# Fitting a nanobody to a bacterial response regulator

How does a binder cover a greasy patch while accommodating the charges and exposed backbone around it? That was the problem posed by this site on a two-component response regulator from Paeniglutamicibacter gangotriensis.

The target sequence: MDRPCAVDVRAPRVAREATAQLSVRETDVLILLGAGFSNAQIGSRVHLTEDTVKGHVSAILLKLGAGNQVQAAVVAHQAGLVPPGS

The starting nanobody: DVQLVESGGGLVQAGGSLRLSCAASGFTYESIMEYWGRQAPGKGREWVSGIIRVAGLPAYASSVKGRFTISRDNAKNTLYLQMNNLKPEDTALYYCVKQVLVPGSSSGGTDRFEYWGQGTQVTVSS

In silico complex, binder last:
């Protein structure tokens, strides 16, 4: 309660601006991460090794200011990169 | 000229079927997501079904899962929505959306653009 994950009423705009910092490949990785894929599954989809995917995830976390993959997934959903029924 | 044109709507009895099409033209960048949304009169927009390029699998809202099937013809750059076992609650203006990601002017960044079709009306009578 004392540390809500939600941003203000402008959350979709803030999240969209944050994700604009990502490259096309990093955006692909974030989308899959937000859709619930594991690093190994992400690697299979975008033709990268799991170790390379981990590197992309680390860069994504840094650029988004997210402390973990769950927080990054929240940002992906707020930015409209992942549909609600996925 | 970027265009999205929906077709295939109409009036159908409950239990019937319709197939919607969304023909895309003029796009030079790959989509990151293509989806169908719908809006009934006086209600908010509802996401219905989509395809995320990198995931390769369709996704459905719980209200349509098992009844609707999304598909894509890459050669025609056309997105389809097969709607079976239609219910009066499915009555809405159905529109397609295409999101594209373009490398931005700065190294390492991207711009996202969203294009909307005009919609096609689906009316399901009881």
């Amino acid at each position: 309660m004392d540390r809500p994950c939600a941003v203000d009423v402008r959350a979709p705009r803030v999240a969209r601006e944050a994700t604009a910092q990502l490259s096309v490949r990093e955006t692909d990785v974030l989308i899959l991460l937000g859709a619930g894929f594991s690093n190994a599954q992400i690697g299979s989809r975008v033709h990268l090794t799991e170790d390379t995917v981990k590197g992309h995830v680390s860069a994504i976390l840094l650029k988004l200011g997210a402390g973990n993959q769950v927080q990054a997934a929240v940002v992906a959903h707020q930015a409209g990169l992942v549909p609600p029924g996925s | 000229d970027v265009q999205l044109v929906e077709s295939g709507g109409g009036l159908v009895q409950a239990g019937g079927s319709l197939r919607l099409s969304c023909a895309a033209s003029g796009f030079t960048y790959e989509s990151i997501m293509e989806y169908w949304g719908r809006q009934a009169p006086g209600k908010g927009r509802e996401w219905v079904s989509g395809i995320i390029r990198v995931a390769g699998l369709p996704a459905y809202a719980s209200s349509v899962k098992g009844r609707f099937t999304i598909s894509r013809d890459n050669a025609k750059n056309t997105l389809y929505l097969q709607m079976n076992n239609l219910k009066p609650e499915d009555t809405a203006l159905y529109y397609c959306v295409k999101q594209v990601l373009v490398p931005g002017s700065s190294s390492g960044g991207t711009d996202r653009f969203e294009y909307w079709g005009q919609g096609t009306q689906v009316t399901v009578s009881s």

Numbering ran sequentially along each chain, without an antibody scheme. Structures and outcomes alike came from a model's predictions of the interface, and none was measured.

At the start, binder I32, I52 and V54 gathered around target I31, while binder M33, W47, I52 and A59 surrounded target P83. The nanobody's CDR3 loop ran along target A20 to V24 and reached target R16. This design was the first baseline, the running best against which a mutant was judged.

## Mutant 1

I to V at position 32, with R to T at position 53, made binding far less likely by the model. Binder I32 had touched target I31, and binder R53 had formed a salt bridge with target D28. The mutant could not be placed reliably, and either shortened side chain might have been responsible.

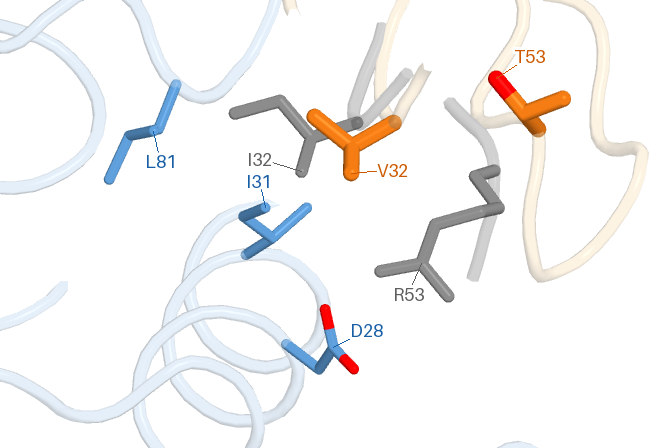
I to V at position 32 and R to T at position 53 on the baseline pose, with old side chains gray, new ones orange, and target D28, I31 and L81 blue. In every panel, a dashed line is a polar contact in that particular model; the text follows the consensus of the predictions, so the two can differ.

## Mutant 2

With R to F at position 53 and T to S at position 110, the model found binding far less likely and offered no dependable pose. Phenylalanine could not keep the salt bridge to target D28, and serine lacked a methyl group that may have helped against target S23 and V24.

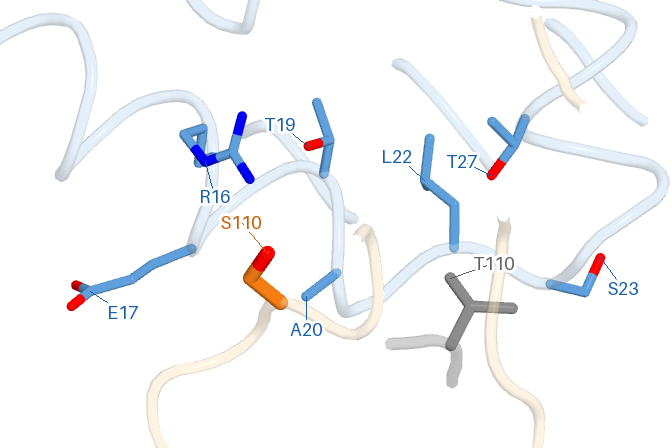
T to S at position 110 on the baseline pose, near target A20, L22 and S23.

## Mutant 3

L to P at position 101 left the nanobody far less likely to bind, by the model. The leucine had rested against target V24 and T27. No clear pose emerged, but proline plausibly lost that reach and constrained CDR3.

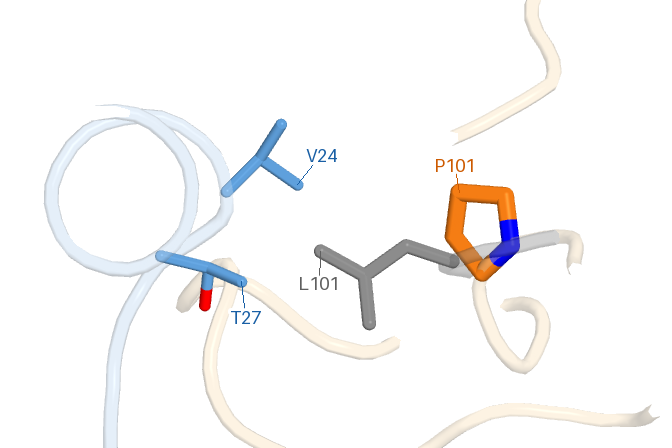
L to P at position 101 on the baseline pose, with target V24 and T27.

## Mutant 4

Next came R to Q at position 112 and E to D at position 114, and predicted binding became far less likely. Binder R112 had lain against target R16 and L81 and hydrogen-bonded to the target's A79 backbone. Binder E114 had no steady partner, so suspicion fell on losing the arginine, though the new pose was uncertain.

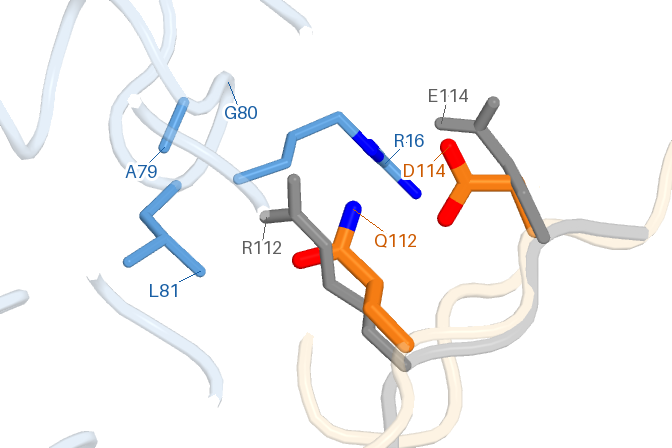
R to Q at position 112 and E to D at position 114 on the baseline pose, with target R16, A79 and L81.

## Mutant 5

L to W at position 101, alongside G to R at position 108, lowered the modelled chance of binding. The leucine had met target V24 and T27, and the glycine had shared a backbone hydrogen bond with target S23. Either larger residue might have crowded the loop, but no trustworthy pose showed this.

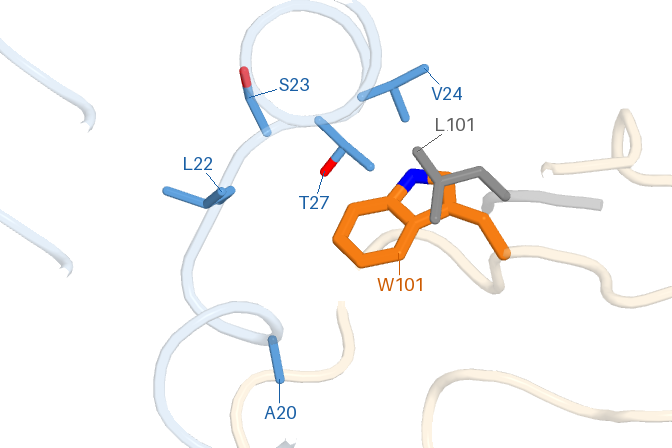
L to W at position 101, with target S23, V24 and T27.

## Mutant 6

Alone, R to F at position 53 made binding far less likely in the model, so this edit could account for mutant 2. The pose was unresolved. Lost pairing with target D28, or a bulky nonpolar ring beside that acid, may have been the cause.

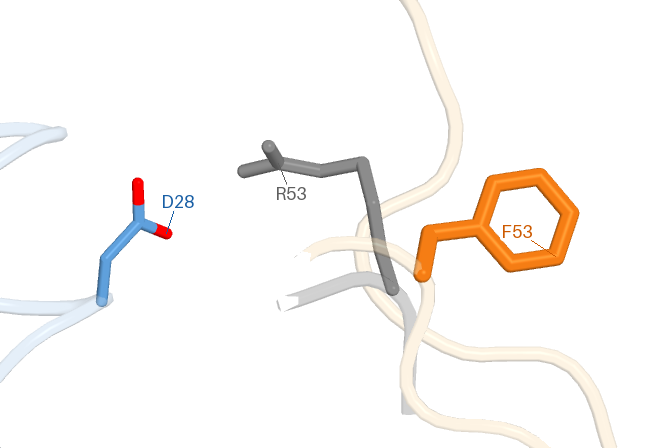
R to F at position 53 on the baseline pose, with target D28.

## Mutant 7

After I to P at position 52, the model judged binding less likely. The isoleucine had spanned target I31 and P83, whereas the mutant had no reliable placement. Proline may have removed that packing or bent CDR2.

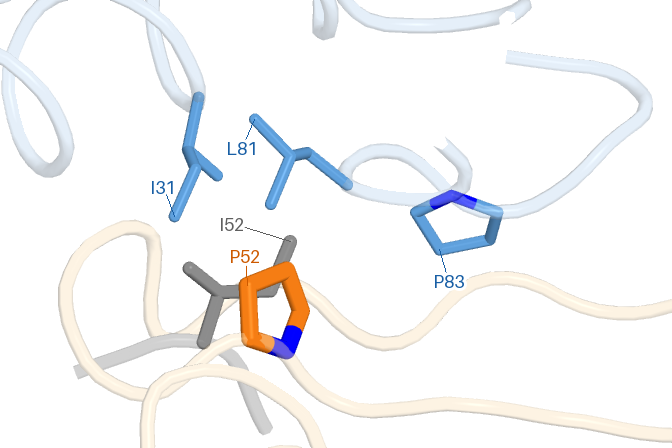
I to P at position 52, with target I31, L81 and P83.

## Mutant 8

R to A at position 112 gave a mutant far less likely to bind, by the model, and its position on the target was unclear. A methyl group presumably could not replace arginine's packing or its hydrogen bond to target A79, even though it removed a positive charge near target R16.

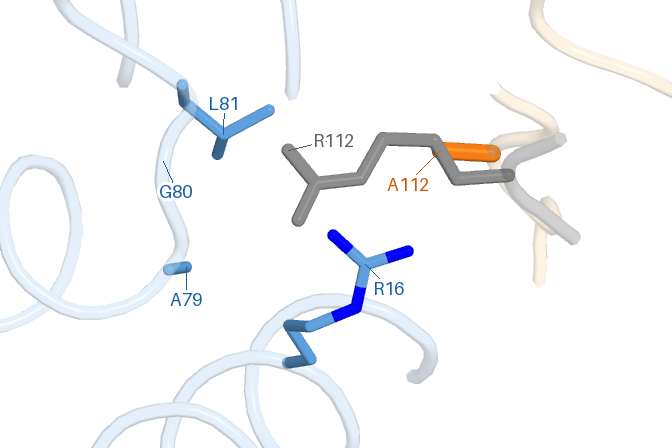
R to A at position 112 on the baseline pose, with target R16, A79 and L81.

## Mutant 9

I to V at position 52, with L to Y at position 101, left predicted binding about as likely, and the baseline stood. Valine kept target P83 but lost I31. Tyrosine kept target V24 and T27 and added a hydrogen bond to D28. Binder M33 and R112 stopped packing against target P83 and R16, respectively, so gains and losses may have cancelled.

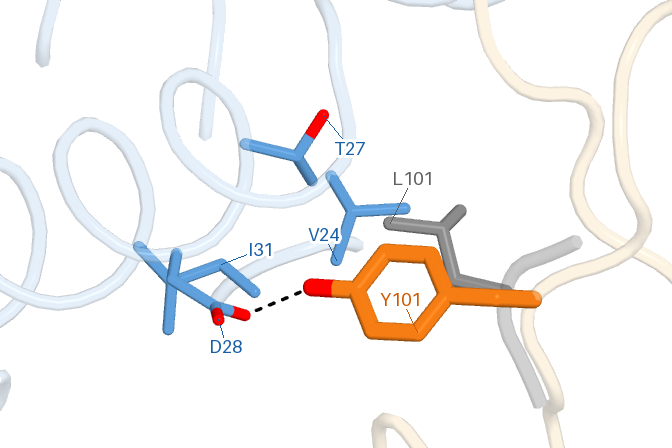
L to Y at position 101, with target V24, T27 and D28.

## Mutant 10

G to L at position 56 made little difference to the modelled chance of binding and was not kept. Glycine had only grazed target R45, and leucine found no lasting partner for its extra hydrophobic surface.

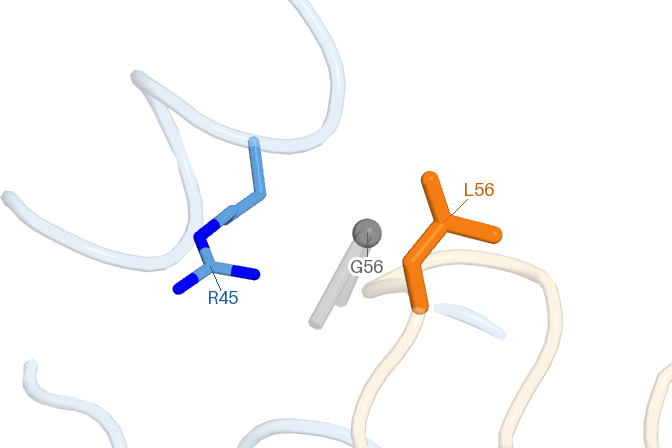
G to L at position 56, with target R45.

## Mutant 11

Q to M at position 99 made binding more likely by the model, and it entered the baseline. Glutamine had brushed target G80, while methionine lightly met L81 as well, which binder R112 stopped touching. A flexible nonpolar chain may have suited that leucine better than an amide.

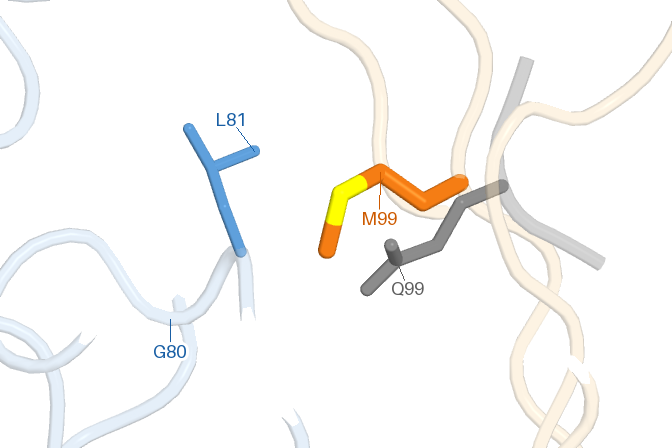
Q to M at position 99, with target G80 and L81.

## Mutant 12

Together, G to D at position 56 and S to G at position 106 raised the predicted likelihood of binding, and both were carried forward. Neither new residue held a steady target contact, and binder R53 lost its salt bridge to target D28. The contacts did not explain the gain, but that bridge was evidently dispensable here.

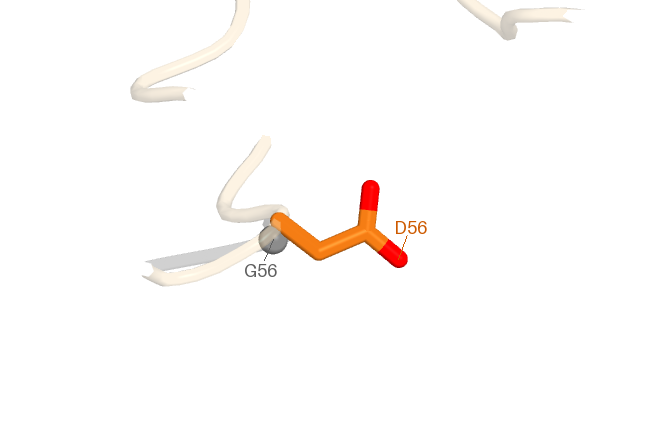
G to D at position 56, with no target residue close enough to draw.

## Mutant 13

With R to I at position 112, binding was far less likely according to the model, and no pose was convincing. Isoleucine offered hydrophobic bulk, but its side chain could not supply arginine's hydrogen bond to the target's A79 backbone, a plausible cause.

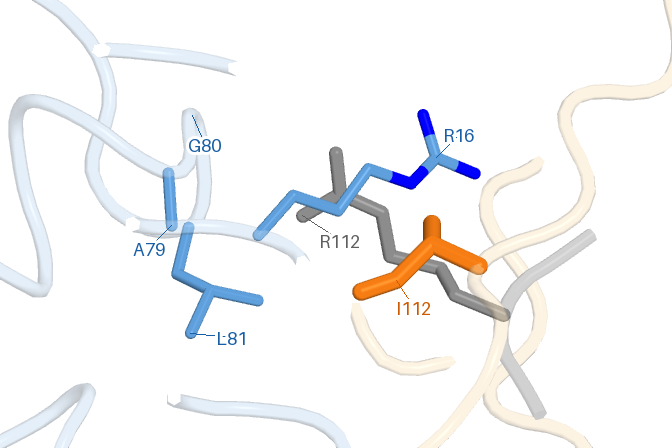
R to I at position 112 on the baseline pose, with target R16, A79 and L81.

## Mutant 14

E to R at position 30 produced a nanobody more likely to bind, by the model, and this became the baseline. Glutamate had lacked a steady partner, whereas arginine formed a salt bridge with target D28. Pairing that acid again probably outweighed the loss of binder A55's backbone hydrogen bond to target R45.

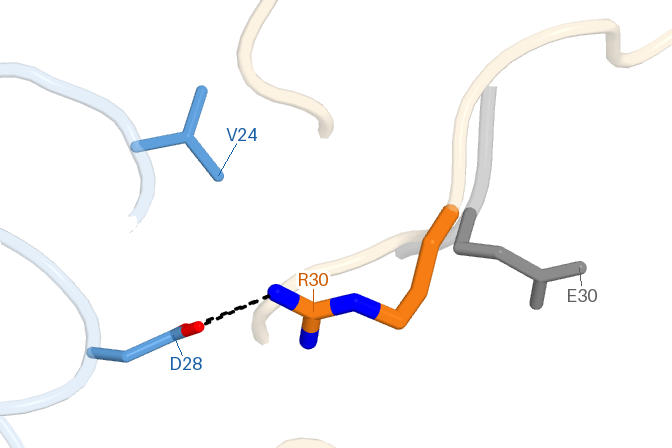
E to R at position 30, with target V24 and D28.

## Mutant 15

E to D at position 114 left the modelled likelihood of binding essentially unchanged, so glutamate stayed. By now binder E114 had a salt bridge to target R16, and the shorter acid preserved it. Binder R112 gained a backbone hydrogen bond to target R16, without evident benefit.

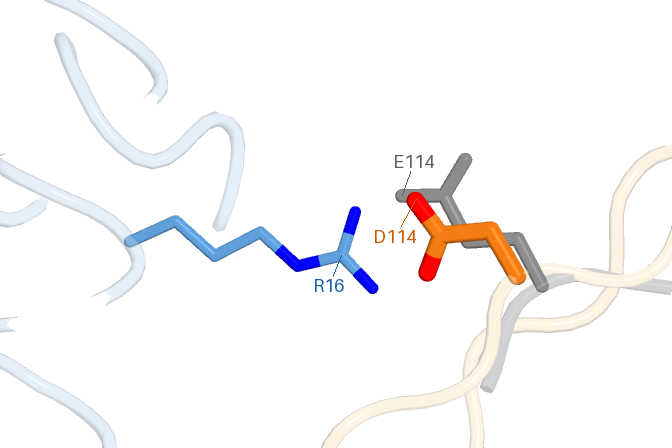
E to D at position 114, with target R16.

## Mutant 16

R to I at position 112, repeated on the updated baseline, again made binding far less likely in the model. Arginine's contacts with target R16 and A79 gave way to an uncertain pose. Binder R30 apparently could not compensate.

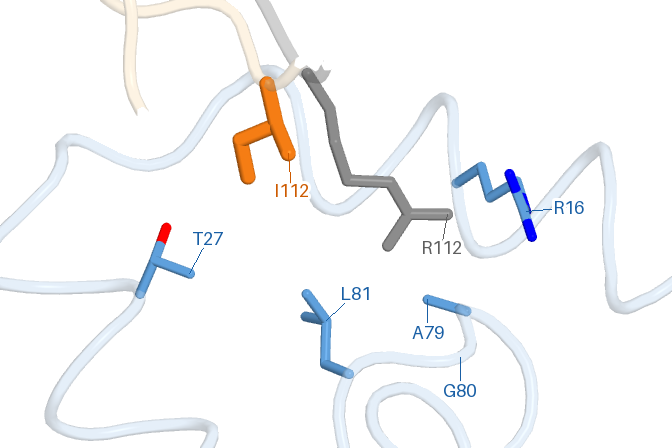
R to I at position 112 on the baseline pose, with target R16, T27 and A79.

## Mutant 17

When V to I at position 54 accompanied R to I at position 112, the model rated binding far less likely and could not settle on a pose. The valine had leaned on target D28 and L32. Since the edit at 112 was so damaging alone, the effect at 54 remained unknown.

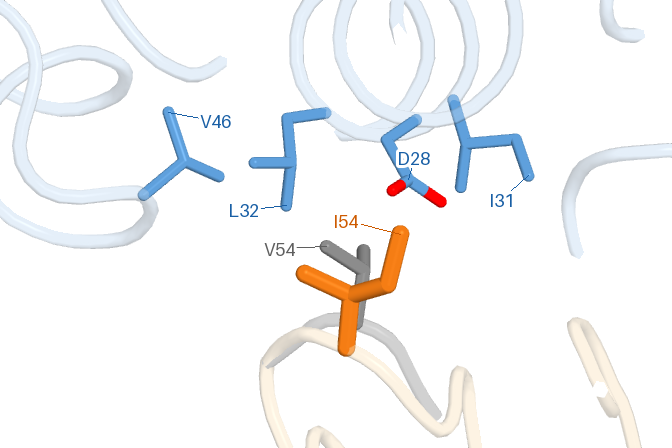
V to I at position 54 on the baseline pose, with target D28, I31 and L32.

## What this target asked of a binder

The best design was mutant 14: DVQLVESGGGLVQAGGSLRLSCAASGFTYRSIMEYWGRQAPGKGREWVSGIIRVADLPAYASSVKGRFTISRDNAKNTLYLQMNNLKPEDTALYYCVKMVLVPGSGSGGTDRFEYWGQGTQVTVSS

It carried E to R at position 30, G to D at position 56, Q to M at position 99 and S to G at position 106. By the model, it was far more likely to bind than the start, although confidence in its interface was moderate.

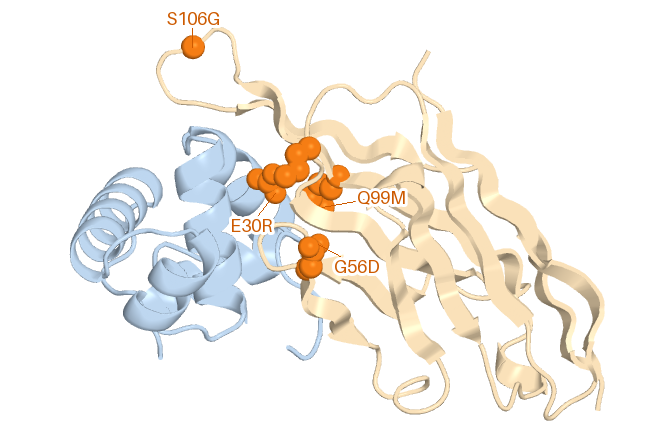
The final complex, with the target pale blue, the binder pale orange and side chains that differ from the start as orange spheres.

The predictions favored a nonpolar centre, with binder I32 and I52 on target I31, binder M33, W47 and A59 around target P83, and binder V54, L57 and L101 on target L32, F37 and T27, respectively. Binder G108 and T110 held the target's backbone at A20, L22 and S23. Methionine was preferred at binder position 99, and binder D56 and G106 were supported only as a pair.

Around that centre, the favored design placed arginine at position 30 against target D28, and either acid at 114 served against target R16. It also kept binder R112 on the target's A79 backbone despite the nearby like charge, and every mutant lacking that arginine fared far worse. The predictions argued against replacing it, against phenylalanine at binder position 53, and against proline at binder positions 52 and 101.